The target is phosphoribosylformylglycinamidine synthase from Gammaproteobacteria.

Target sequence: MMEILRGSPALSAFRINKLLARFQAANIPVSTIYAEYVHFADLNAPLGGEDRERLARLLKYGPSLSSHTPTGKLLLVTPRPGTISPWSSKATDIAHNCGLSQVVRLERGVAYYVEAGTLSADQWAVVADELHDRMMESVFDALEEGAKLFASASA

Starting binder sequence: SDEEEERQIRRVLKYSGPLLLVLFKKAKDKKDALKILKIMMYIHFDQDFPEKSVEKVYDKVMKDAN

All structures and effects on binding described here are computed rather than measured.

The first candidate makes two replacements in the binder, L23Y and Y42E, and is predicted to be strongly unfavorable for binding. In the starting design, which serves as the baseline, L23 on the first helix rests against target N97 and C98, while Y42 on the second covers target P86, W87 and K90. The candidate cannot be placed reliably on the target. Crowding at position 23 or loss of the aromatic ring at 42 could be responsible.

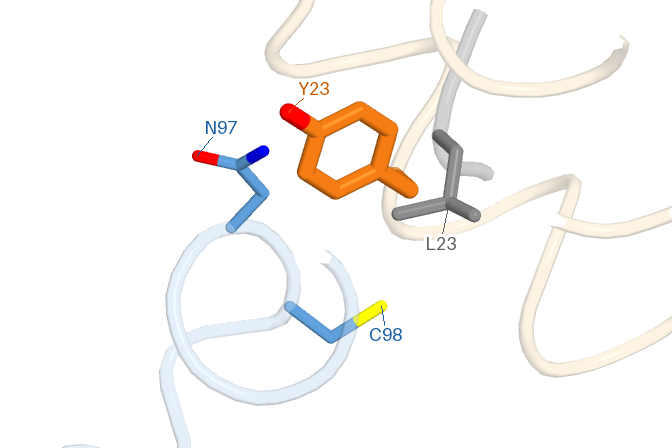
L23Y is shown beside target N97 and C98, with the old side chain in gray, the new one in orange and target residues in blue. Each close-up shows one of several predicted models, with close polar atoms joined by dashes; the description keeps to bonds found in a majority of the models.

When I39L is modeled, the complex with the target is stabilized. Isoleucine at this second-helix position touches target K90 and I94. Leucine keeps both and also reaches target D93, while binder M40 gains contact with target I94. Moving the side chain's branch away from the backbone may ease local packing. This candidate becomes the baseline.

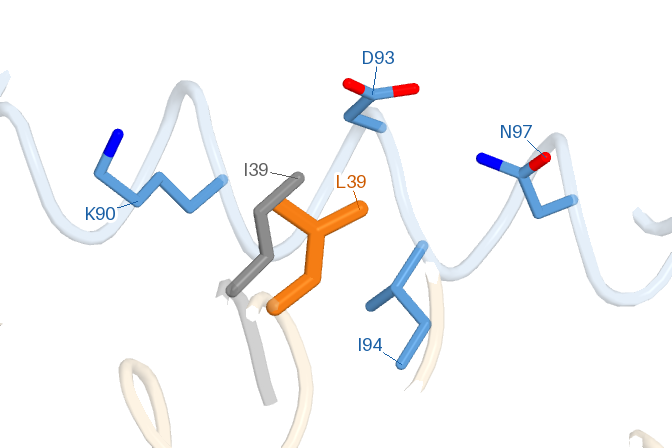
I39L is shown with target K90, D93, I94 and N97.

With L19R and I43L, the binder is expected to hold the target far less firmly. L19, on the first helix, lies against target R57 and L58. I43, on the second, fits among target L58, W87 and A91 and makes a backbone hydrogen bond to W87. No dependable bound arrangement emerges, perhaps because a charge is introduced beside a nonpolar patch, or because leucine fills the site at 43 differently. Neither replacement is kept.

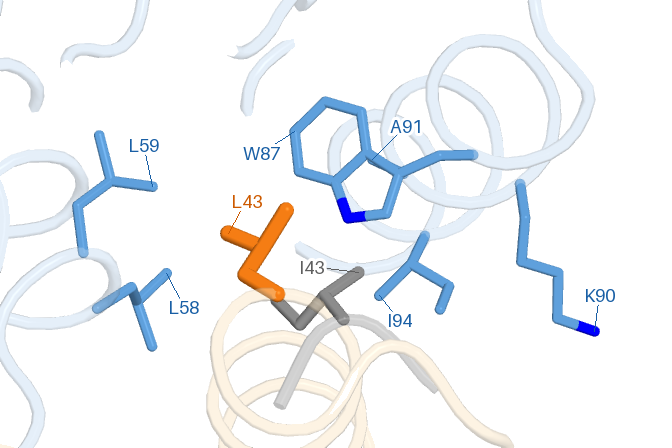
I43L is shown among target L58, W87, A91 and I94.

F45T, at the end of the second helix, is computed to be highly unfavorable in this baseline and is set aside. F45 has no persistent contact with the target, yet the candidate has no well-defined binding position. The contacts do not explain the result.

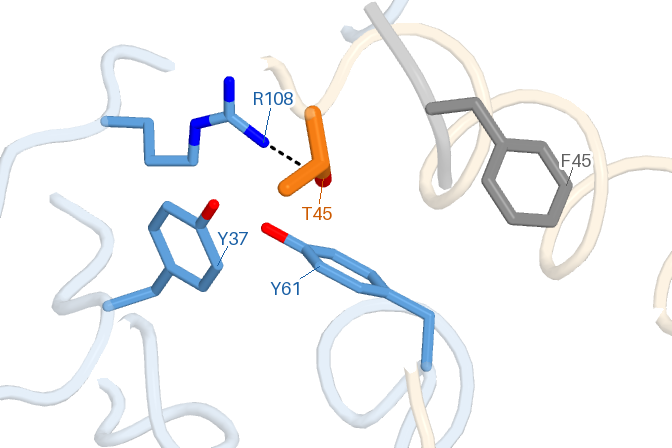
F45T is shown with target Y37, Y61 and R108.

When S16R and H44Y are modeled together, the complex is greatly destabilized. S16 on the first helix makes no lasting target contact, whereas H44 on the second leans on target Y61. Both replacements add bulk and might crowd the interface, although the candidate's placement is too uncertain to show this. The baseline stands.

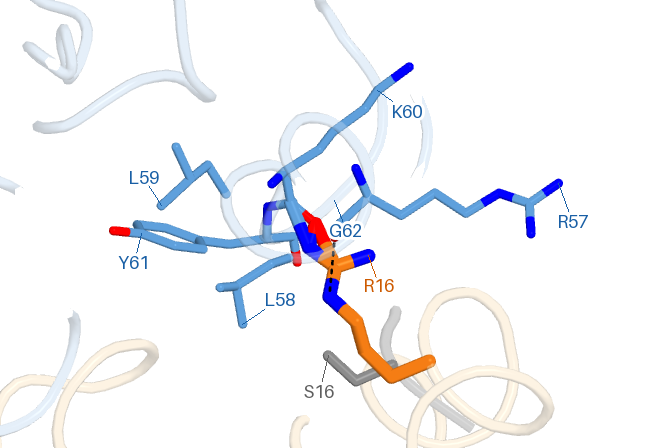
S16R is shown near the target stretch from R57 to G62.

With K14H, the binder is predicted to hold the target about as firmly as before. Neither lysine nor histidine at this first-helix position engages the target consistently, which fits the neutral result. The baseline keeps K14.

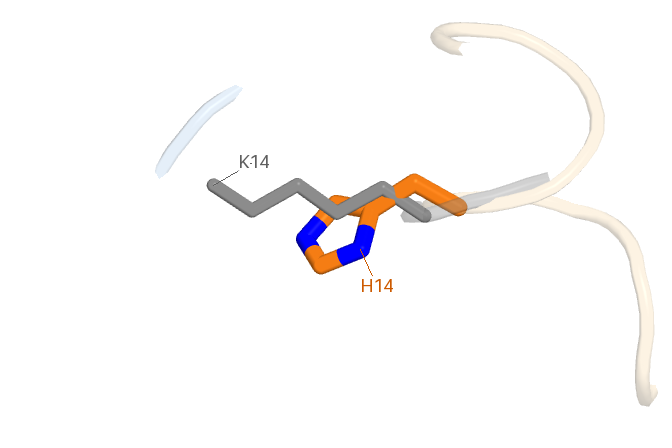
K14H is shown with no target residue near enough to draw.

The pairing of R11L and L19K is predicted to be very unfavorable. In the baseline's first helix, R11 only grazes the target loop of Y61, G62 and P63, while L19 sits against target R57 and L58. Lysine at 19 would exchange a nonpolar contact for a positive charge near that arginine. This is a plausible cause, but the candidate has no reliable bound structure and R11L may contribute. Both are dropped.

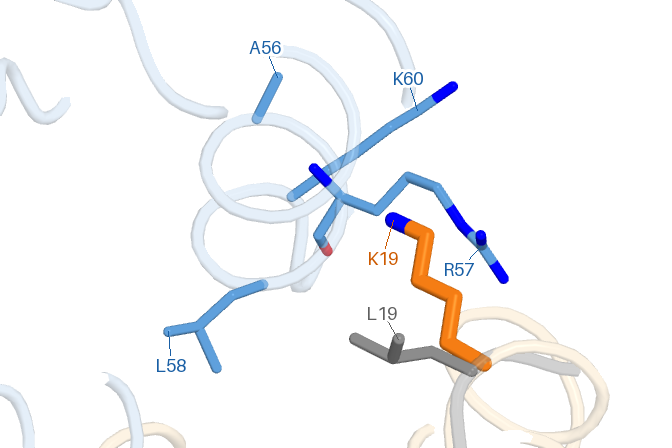
L19K, laid onto the earlier design's pose, is shown with target A56, R57, L58 and K60.

Modeling M40H gives a sharply destabilized complex. From the second helix, M40 spans target L58 and I94, both hydrophobic, and with histidine there the binder finds no convincing position. A flexible, nonpolar chain probably suits this patch better than a shorter, polar ring. Because the replacement is made alone, the loss can be assigned to position 40, and methionine stays.

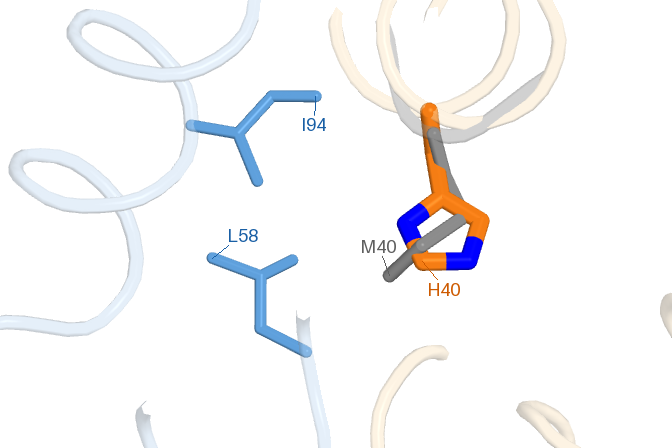
M40H is shown with target L58 and I94.

With Y15M and Y42W, the binder's predicted hold on the target is much weaker. Y15 on the first helix lies along target Y61, G62 and P63, and Y42 meets target P86 and K90. Flat rings often pack well against proline and exposed backbone. Methionine removes one ring and tryptophan enlarges the other, so either could spoil the fit, but the new contacts cannot be determined. Both tyrosines remain.

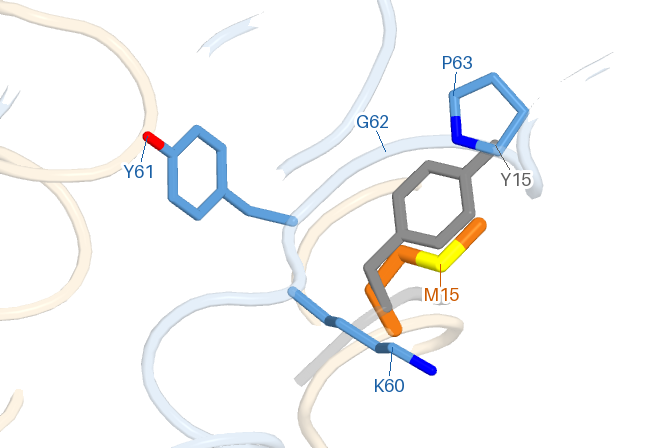
Y15M is shown beside target K60, Y61, G62 and P63.

H44R combined with D48L is computed to be strongly unfavorable. H44 normally contacts target Y61, while D48, in the loop after the second helix, just brushes target K90. The replacements make the binder more positive near a surface bearing several basic residues, which may be the difficulty, though there is no trustworthy complex to inspect. The baseline is unchanged.

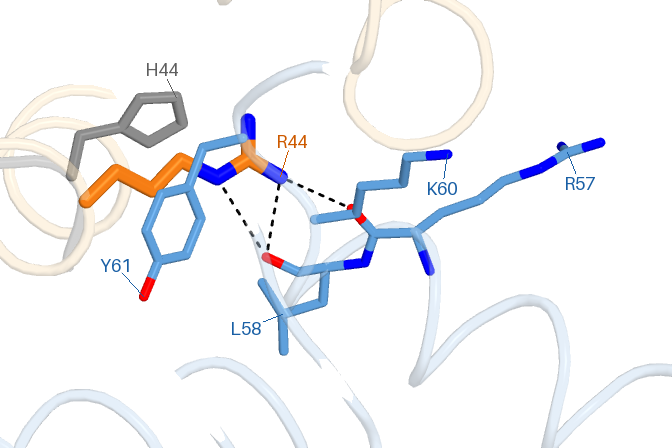
H44R is shown with target R57, L58, K60 and Y61.

When I43L and D46Y are modeled, the complex is severely destabilized. L43 still touches target L58, W87 and A91 and adds I94, but the backbone hydrogen bond to W87 disappears. In the binder's loop, D46 gives up its salt bridge with target R108, and the tyrosine lies against W87 instead. Binder Y42 also loses target P86. The added packing apparently cannot make up for the lost interactions, and the candidate is discarded.

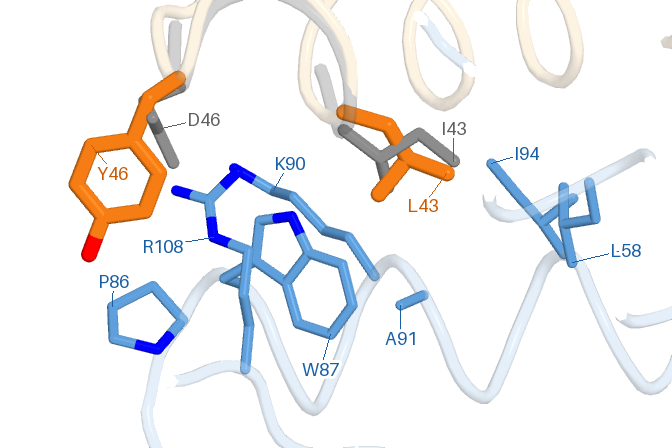
I43L and D46Y are shown with target L58, P86, W87, A91, I94 and R108.

With R11M and L19Y, the binder is expected to grip the target far less firmly. M11 skims target Y61 and G62 but no longer P63, and Y19 keeps target L58 while losing R57. Elsewhere, binder L39 parts from target D93, and binder I43 gains a backbone hydrogen bond to target R108. These scattered changes suggest a shift in how the binder sits, possibly to accommodate the ring at 19. Neither replacement goes forward.

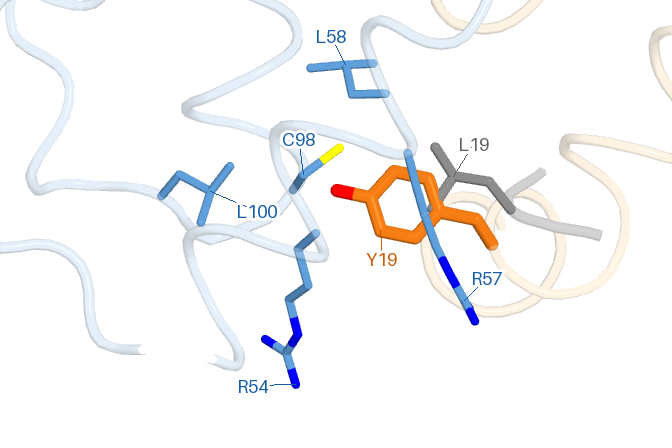
L19Y is shown among target R54, R57, L58, C98 and L100.

For L19K with Y42R, the prediction is highly unfavorable. The baseline has L19 beside target R57 and L58, and Y42 beside target P86 and K90, so each replacement brings a positive charge toward a basic residue. Repulsion and lost packing are reasonable suspects, although the candidate's bound position is unresolved. The baseline is retained.

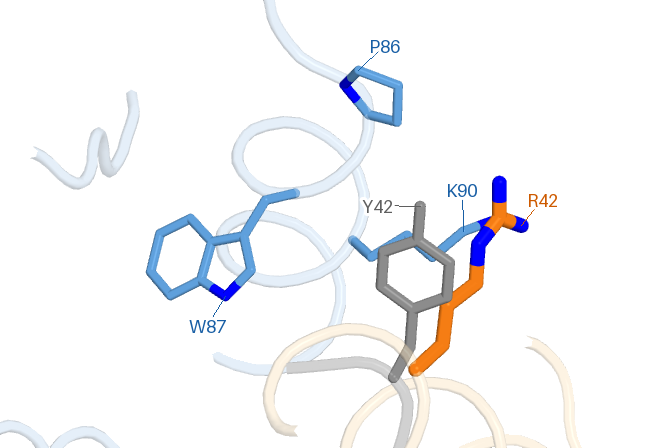
Y42R, laid onto the earlier design's pose, is shown with target P86, W87 and K90.

When K26D is modeled, the complex is essentially unaffected. K26 on the first helix lies close to the like charge of target R54. Aspartate removes that pairing but forms no steady contact of its own. The repulsion may cost little, as is common between flexible side chains in water, and the replacement is not adopted.

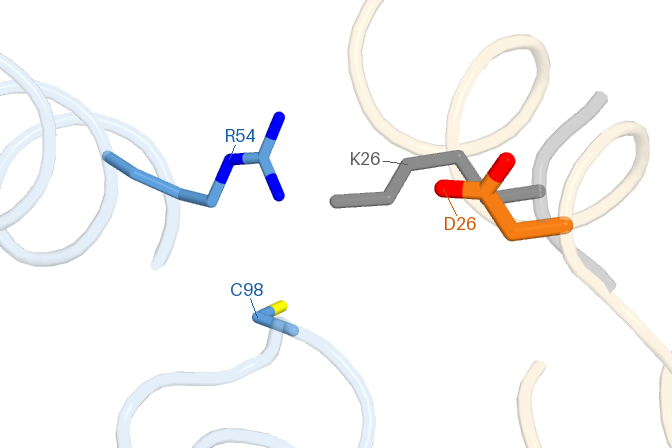
K26D is shown with target R54 and C98.

With D2K and L39N, the binder is predicted to hold the target more firmly. Position 2, at the start of the first helix, has no regular target contact before or after. N39 keeps target K90 and I94 but lets go of D93, and binder K26 is no longer close to target R54. A small polar amide may suit a site that borders charged residues, though its effect cannot be separated from that of D2K. Both replacements enter the baseline.

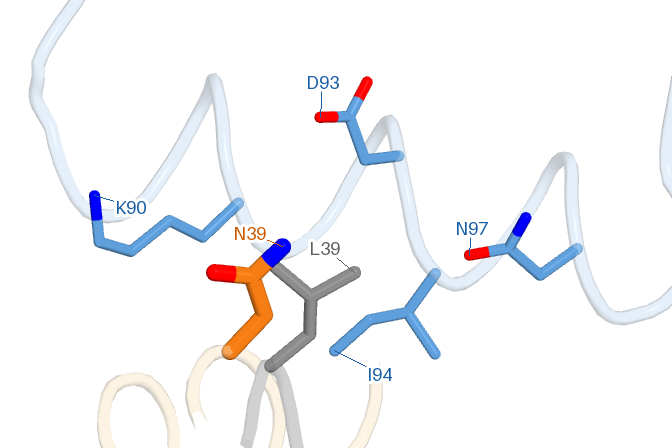
L39N is shown with target K90, D93, I94 and N97.

D32E together with F45T is computed to be favorable for binding. Neither second-helix position has a sustained target contact in either form, so the contacts offer no explanation. F45T alone does very poorly in the earlier baseline, whereas here it accompanies E32, K2 and N39, which suggests that its effect depends on the surrounding sequence. This candidate becomes the baseline.

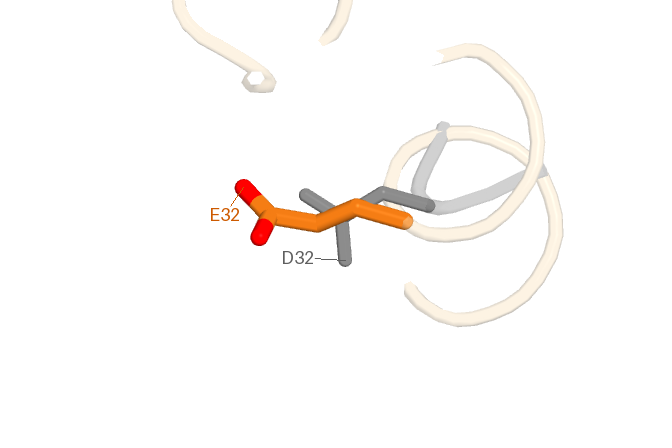
D32E is shown with no target residue within drawing distance.

When L19M and Y42R are modeled, the complex is greatly destabilized. L19 contacts target L58 and C98 in this baseline, but methionine turns to target R54 and R57. R42 retains target K90 and loses P86 and W87. Both positions thus leave nonpolar partners, which probably outweighs a new hydrogen bond from binder H44 to the backbone of target L58. The replacements are rejected.

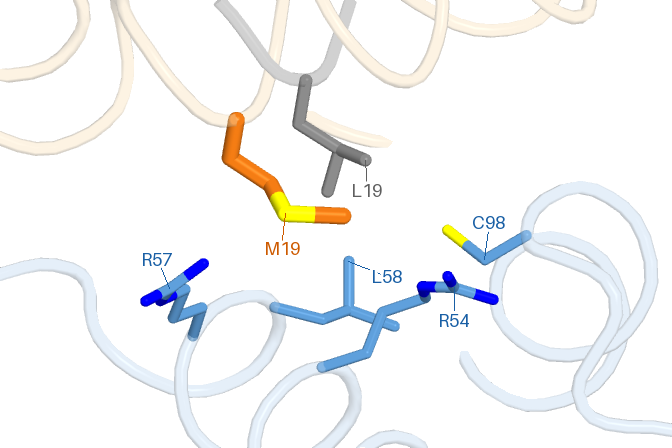
L19M is shown with target R54, R57, L58 and C98.

With V22P and D46A, the modeled binder holds the target less firmly. Alanine at 46 cannot form the salt bridge to target R108. Position 22 has no stable target contact with either residue, but proline may distort the first helix, and nearby binder L19 does lose target C98. Either replacement could account for the decline, and neither is kept.

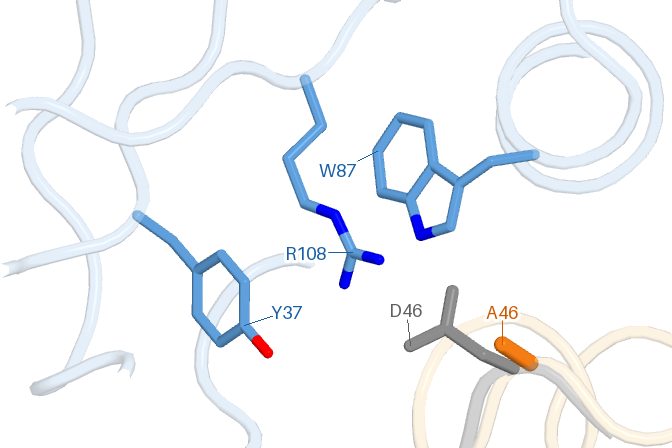
D46A is shown with target Y37, W87 and R108.

The best design overall carries D2K, D32E, I39N and F45T relative to the start. It is predicted to bind far better than the starting design, and its interface is modeled with confidence.

Final binder sequence: SKEEEERQIRRVLKYSGPLLLVLFKKAKDKKEALKILKNMMYIHTDQDFPEKSVEKVYDKVMKDAN

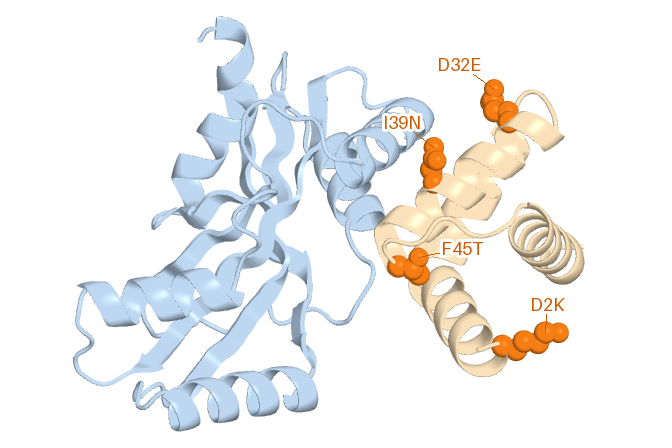
The whole final complex is shown with the target in pale blue, the binder in pale orange and the side chains that differ from the start as orange spheres.

Against this target, the predictions favor a largely nonpolar face built from two helices. On the binder's first helix, Y15 lays a ring along the target loop from K60 to P63, L19 meets target L58 and C98, and L23 meets target N97 and C98. On the second, I36 touches target N97, a flexible M40 spans target L58 and I94, and Y42 covers target P86, W87 and K90. Binder I43 fits against target W87, K90, A91 and I94, with a backbone hydrogen bond to W87. Of these preferences, only methionine over histidine at 40 rests on a replacement made alone; the others are inferred from paired replacements or from contacts.

Polar residues have their places too. The predictions favor keeping binder H44 against target Y61 and the acidic D46 opposite target R108. Position 39, beside target K90 and I94, does better with leucine than isoleucine and carries asparagine in the best design. Candidates fare poorly when they include a positive charge at binder position 19, 42 or 44, a larger aromatic side chain at 19, 23, 42 or 44, or a loss of the salt bridge at 46. Positions without steady target contact, such as 45, can still change the predicted outcome and are best judged in the sequence that will carry them.